Reshaping a minibinder against molybdopterin-guanine dinucleotide biosynthesis protein B

Our target is this protein, or possibly one domain of it, from a Deltaproteobacteria bacterium: MVTTRPPILLLAGYSSSGKTTLLEQILSGLTARGYRVATVKHTSKAVRMDEEGKDSWRHREAGAVATFLVAANGVAAYMEKDEKTGPDTLSPLCPEGTDLLLVEGFKGISGHPRIEVFGEGAEVTAPGPETILRVTAHDDLADHGNGIYSRDEVDGVVEAIAEKLLGG

We start from a 77-residue minibinder: SPNFTPKERELQARYRKMHEELKEELEAAGELSFLKDALIDVQQIRNAHKKLLPGDKELQAAFDQLVAKVEERIRKR

Modelled complex:
Amino acid sequence: MVTTRPPILLLAGYSSSGKTTLLEQILSGLTARGYRVATVKHTSKAVRMDEEGKDSWRHREAGAVATFLVAANGVAAYMEKDEKTGPDTLSPLCPEGTDLLLVEGFKGISGHPRIEVFGEGAEVTAPGPETILRVTAHDDLADHGNGIYSRDEVDGVVEAIAEKLLGG
Amino acid sequence: SPNFTPKERELQARYRKMHEELKEELEAAGELSFLKDALIDVQQIRNAHKKLLPGDKELQAAFDQLVAKVEERIRKR
């Protein structure tokens, strides 16, 4: 219980490759199969973390380095990050029983399996050493024997993820 | 001067758009983790463009310059 951490799977692709839509489809497919999945989104944009004027926002404005809002229906967490913040430091924060941490971004780190996503007009390149699947926007480039799936074959991608990472 | 087919011109336009998107990604990348992401993206797109449109030397040079810029920013961190 204390040291259980979900496996980490990266979804790597450029911003217009369709990786966000693919991530949503993979998440939905894994959830429908009963897997508990947490996600990470790596973004360079400053985003509004909390609604201005709320108590939790006021805590942060007053200087809190982290604010946890515990409500009847869940927990929200607003935390300062540092240069160590990433999949490895976020994985231990997942709820107990989480089966997979699915990560959009952080593709420059090593040590974790990844899916490479290729958008429209892109050639499917040879896999890197940590690549378990490749997903292409072009149906005619699919080649299941080499772990290449089209964007239309999400069920196959989900099955491959479960088989390669979640069987045990 | 090279004669690109209509299909090649369509691909060329798509890669020019990708080049602009990659420049925006690099401009937004304020941290090493984002710079590393940007480098992987630029290298992937440059390599695909070079293979699909080997005669498009002007855009090849633009991609090479962008790779060098990302690499320099990583080195300076």

The site is mostly loops, around the target's Tyr14, Ser44, Lys107 and Gly121, with neighboring strands that carry His42 and Phe118. The binder lays its second helix across it, with the first alongside. All the structures and outcomes here come from computer prediction, and real binding may differ. Each round makes replacements in the parent, our best design so far.

We begin with Ile40Tyr/Ala62Gln, under which the interface is predicted to become stronger. Ile40, on the second helix, rests against the target's Lys107. Tyrosine keeps that contact, reaches the target's Ala12 and hydrogen-bonds to its Glu116, though some contacts elsewhere lapse. Position 62 stays off the interface, so the longer, hydroxyl-tipped ring is the likelier cause. This becomes the parent.

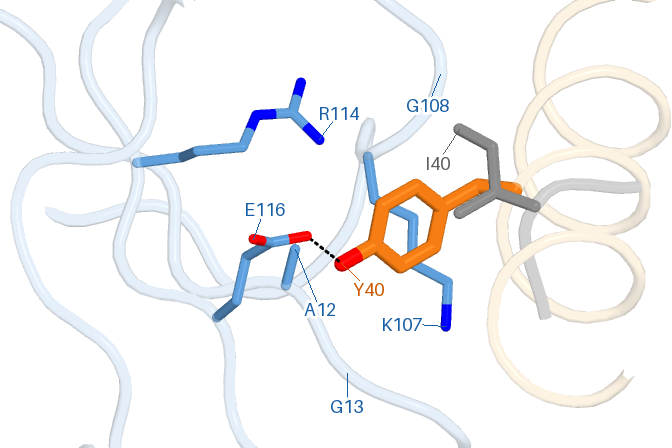
Ile40Tyr near the target's Ala12, Lys107 and Glu116, with the old side chain gray, the new one orange and target residues blue. Each close-up shows one of several predicted models, with close polar atoms joined by dashes; the description keeps to bonds found in a majority of the models.

The Arg14Gln/Tyr15Leu/Asp37Leu/Asp41Ala variant's predicted affinity falls sharply, with no reliable bound pose. In the parent, Asp37 hydrogen-bonds to the target's His42 and the backbone of Phe106 and Lys107, while Asp41 forms a salt bridge with Lys107. The binder's Tyr15 bonds to the target's Gly121 backbone, and Arg14 only grazes that loop. Hydrocarbon side chains cannot supply those bonds, which probably explains the loss.

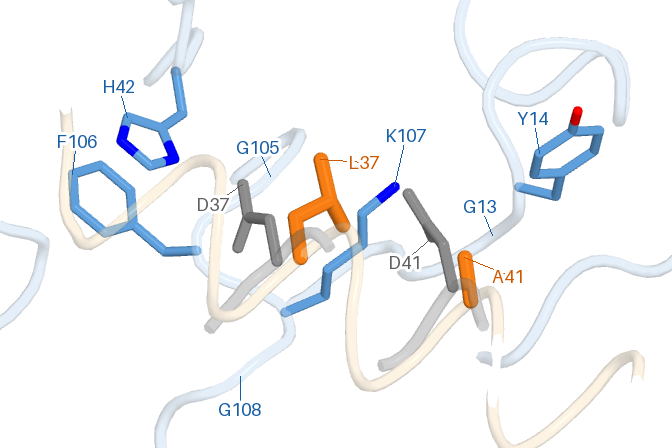
Asp37Leu and Asp41Ala, laid onto the parent's pose, near the target's Tyr14, His42 and Lys107.

In the Leu22Trp/Leu52Ser variant, the binder's modelled hold is weaker, and its placement is uncertain. Leu22, on the first helix, had leaned on the target's Tyr14, and Leu52 on its Glu123. Tryptophan may crowd the one spot, or serine may leave the other bare. We keep the parent.

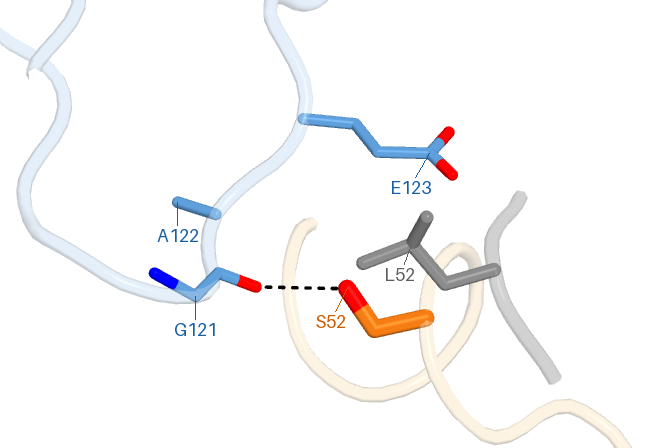
Leu52Ser beside the target's Gly121, Ala122 and Glu123.

It would seem that Met18Lys/Phe34Tyr/Asn47Asp/Leu52Ala leaves predicted affinity about where it was. Tyr34 preserves phenylalanine's packing on the target's His42, Thr43 and Ser44, adding a hydrogen bond to the Thr43 backbone. But Lys18 gives up methionine's close contact with the target's Tyr14, Ala52 only brushes Glu123, and Asp47 hardly reaches Thr125. Gains and losses may cancel, and nothing is carried forward.

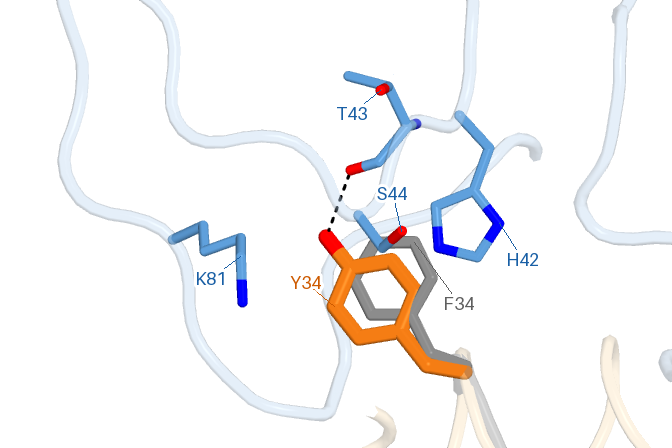
Phe34Tyr with the target's His42, Thr43 and Ser44.

The parent is next altered by Met18Phe/Leu22Gln/Tyr40Ala/Asp41Glu. Its computed grip is greatly loosened, and no dependable pose emerges. Alanine removes the ring and hydroxyl that reached the target's Ala12 and Glu116, and the other replacements all change residues that touched its Tyr14. The blame could lie with any of them.

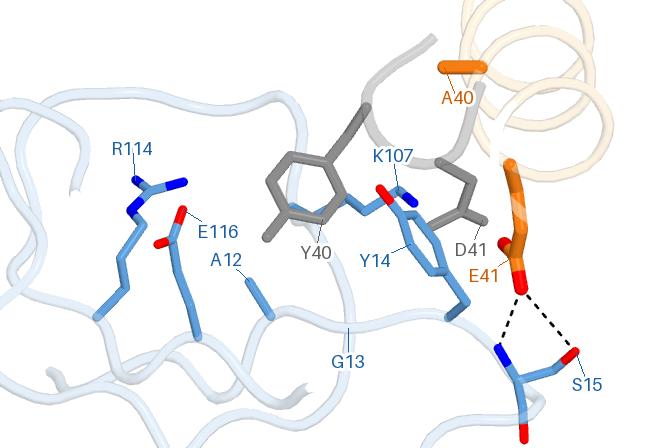
Tyr40Ala and Asp41Glu near the target's Tyr14, Lys107 and Glu116.

Under Ala48Gly/Leu52Val, the interface is expected to strengthen. Valine sits against the target's Glu123 as leucine did, and Gly48 skims Glu123 and now Thr125. Smaller residues may let this end of the second helix settle closer, but the contacts change too little to tell. Both replacements enter the parent.

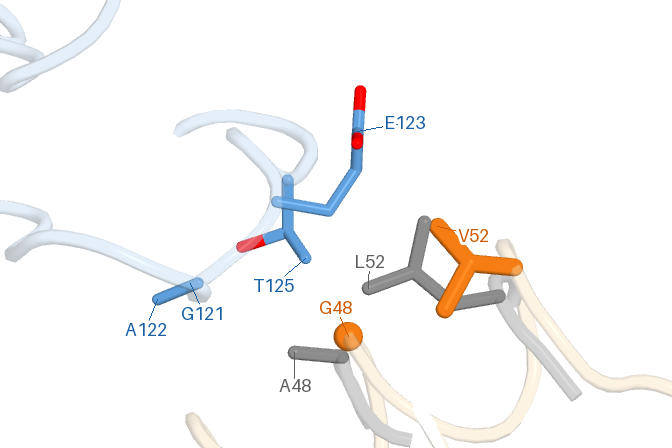
Ala48Gly and Leu52Val beside the target's Glu123 and Thr125.

The Lys36Glu/Val52Tyr variant's predicted affinity is roughly maintained. Position 36 lies on the target's Gly108 with either charge. Tyr52 extends valine's contact with Glu123 to the target's Gly121 and Ala122, and the first helix gains contacts nearby, while the binder's Lys51 loses a hydrogen bond to the target's Val124 backbone. The broader contact brings no clear benefit, so the parent stays.

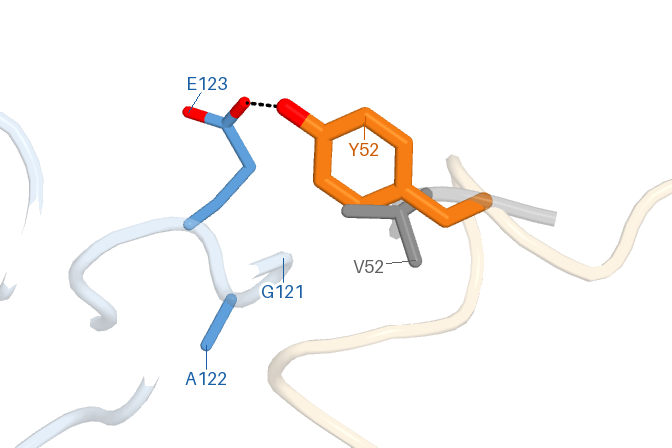
Val52Tyr, with the old binder laid onto the new pose, beside the target's Gly121, Ala122 and Glu123.

In the Asp37Glu/Tyr40Asp variant, the predicted hold is far weaker, with no trustworthy pose. Glutamate keeps the charge at 37 but may overshoot the target's His42 and Lys107 backbone. Aspartate at 40 discards the ring and would bring a negative charge toward the target's Glu116. Either could be enough.

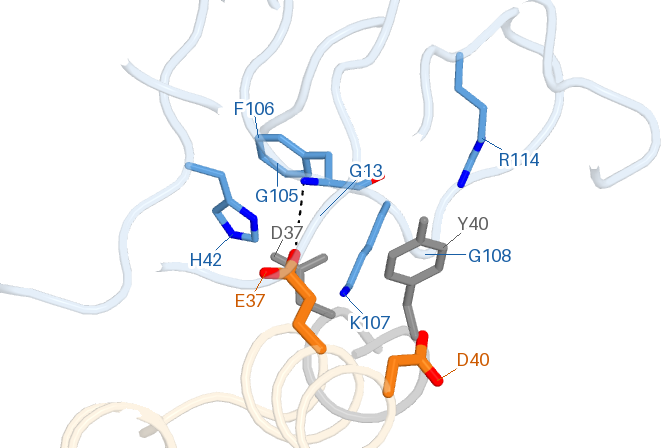
Asp37Glu and Tyr40Asp near the target's His42, Lys107 and Arg114.

Lys36Glu/Asn47Gly/Val52Tyr appears to leave computed affinity higher. We have seen Glu36 and Tyr52 make little difference together, so Asn47Gly is what tips the balance in this setting. They still meet the target's Gly108 and Glu123, respectively. Asn47 grazed the target's Thr125, and glycine grazes Glu123 instead. Removing the side chain may let the helix reseat, since Ser33 and Asp37 gain contacts with the target's Phe106, and Tyr40 with its Gly13. This is our new parent.

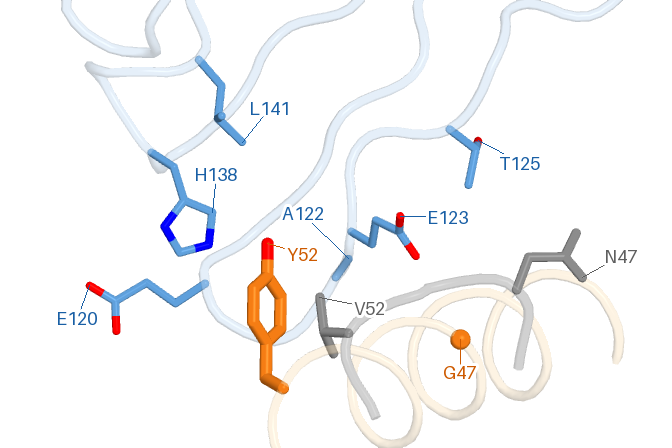
Asn47Gly and Val52Tyr near the target's Glu123, Thr125 and His138.

Now the binder is altered by His19Phe/Gln43Arg/Leu53Ala/Gln65Ala, and its modelled grip is tightened. None of these positions steadily touches the target, before or after, so the effect is presumably indirect. Asp41 gains a hydrogen bond to the target's Ser15 backbone, Gln44 packs against its Tyr14, and Tyr52 meets its His138, while the first helix loses contacts with Tyr14. We carry the whole set forward without knowing which member matters.

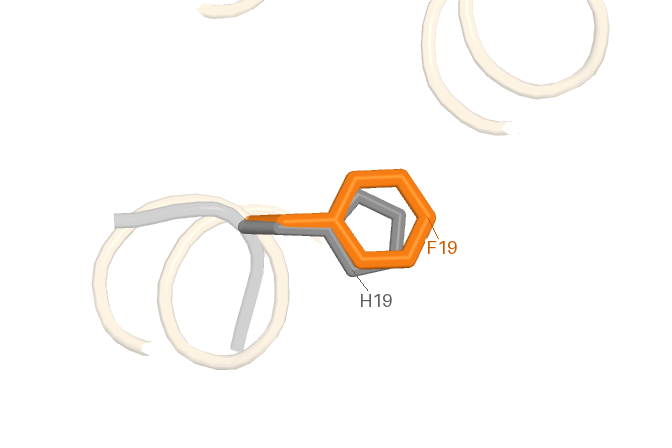
His19Phe, with no target residue near enough to draw.

Under Lys69Gln/Arg75Ala, the predicted interface becomes neither stronger nor weaker. Both replacements remove positive charge from the third helix, where neither old nor new side chains engage the target. The parent stands.

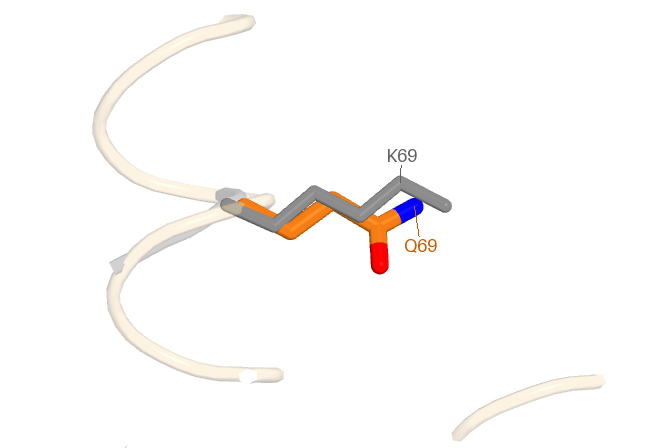
Lys69Gln, with no target residue within drawing range.

The Gln44Met/Ile45Asn/Gly47Arg variant's computed affinity drops steeply. Gln44 had hydrogen-bonded to the target's backbone at Tyr14 and Val117 while nestling against Tyr14, Phe118 and Ala122. Methionine, lacking the amide, keeps only Phe118. Asn45 largely loses isoleucine's packing on Tyr14, and Arg47 presses on the target's Thr125, restoring bulk where its removal had helped. Each plausibly contributes.

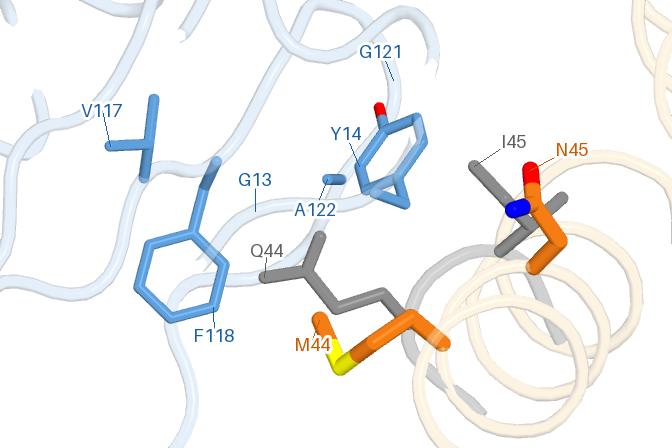
Gln44Met and Ile45Asn among the target's Tyr14, Val117 and Phe118.

In the Ala38Val/Arg75Ala variant, the expected hold is essentially unchanged. Position 38 belongs to the binding helix, but neither alanine nor valine makes lasting contact with the target, and position 75 again makes none. We adopt neither replacement.

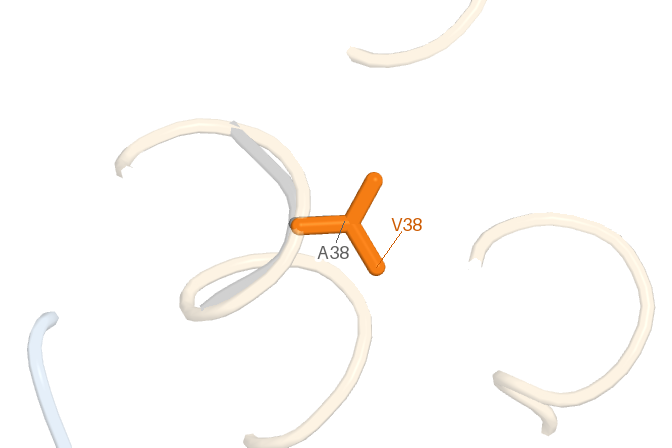
Ala38Val, with no target residue close enough to show.

Ser33Arg/His49Phe would seem to leave predicted affinity much lower. Ser33 had hydrogen-bonded to the target's His42. Arginine lies along the target's Phe106 and Ile109 but forfeits that bond, perhaps because it is too long. Phe49 loses histidine's faint touch on the target's Gly121. Asp41 and Tyr52 also let go of the target's Ser15 and His138, suggesting a wider shift.

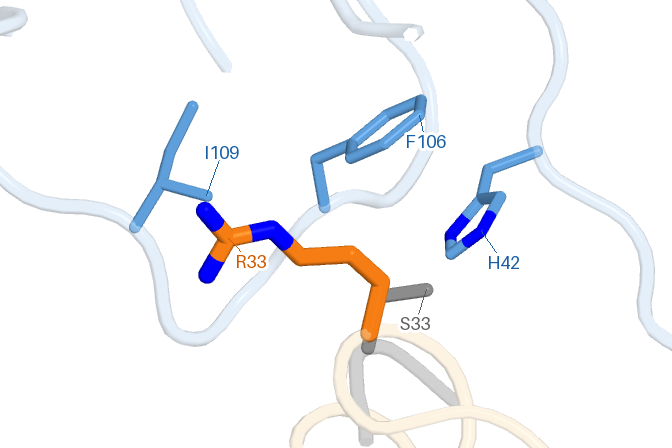
Ser33Arg with the target's His42, Phe106 and Ile109.

The parent is altered by Ala28Lys/Glu36Tyr/Asp41Glu, and its predicted grip is greatly loosened. Lys28 loses alanine's slight contact with the target's Ser44, while Tyr36 still rests on its Gly108. Glu41 retains the Lys107 salt bridge and Tyr14 packing, but misses the target's Ser15 backbone. Aspartate's shorter reach may matter, though these modest changes do not fully explain so large a loss.

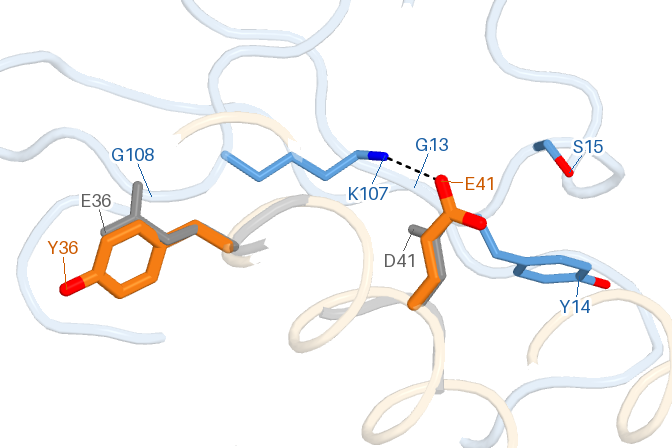
Glu36Tyr and Asp41Glu near the target's Tyr14, Ser15, Lys107 and Gly108.

Under Glu25Arg/Glu36Asp/Tyr40Pro/Tyr52Trp, the interface is predicted to become far weaker, with no credible pose. Proline removes Tyr40's packing and its bond to the target's Glu116, and tends to kink a helix. It is the natural suspect, but the other replacements also alter residues touching the target, at Ser15, Gly108 and His138.

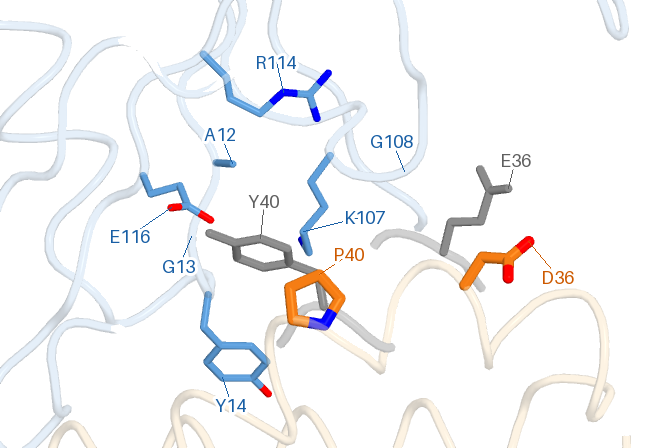
Tyr40Pro and Glu36Asp near the target's Ala12, Gly108 and Glu116.

Our best design is therefore the parent formed by His19Phe/Gln43Arg/Leu53Ala/Gln65Ala, which also inherits Glu36, Tyr40, Gly47, Gly48, Tyr52 and Gln62. It is predicted to bind far better than the start, with a confidently modelled interface: SPNFTPKERELQARYRKMFEELKEELEAAGELSFLEDALYDVRQIRGGHKKYAPGDKELQAQFDALVAKVEERIRKR

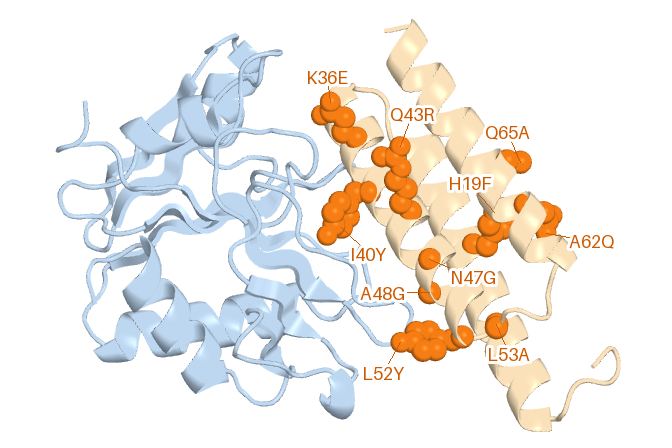
The final complex, with the target pale blue, the binder pale orange and side chains that differ from the start as orange spheres.

So what does this target want? The predictions favor a helix that meets its loops with polar side chains of the right length: Ser33 for the target's His42, Asp37 for His42 and the Phe106 and Lys107 backbone, Asp41 for Lys107 and the Ser15 backbone, and Gln44 for the Tyr14 and Val117 backbone. Among these, they favor tyrosine at 40, packing while bonding to the target's Glu116, an aromatic ring at 34 over its His42 to Ser44, and hydrophobic Ile45 against its Tyr14. Glycines suit 47 and 48, while 52 accepts several side chains. At the edges, the binder's Tyr15, Glu31 and Lys51 meet the target's Gly121, Lys81 and Glu123.

The predictions discourage lengthening either aspartate, stripping the polar groups from 37, 41 or 44, removing the ring at 40, and putting arginine at 33 or 47. Those replacements all came with others, so treat each as a warning whose individual cost is unknown.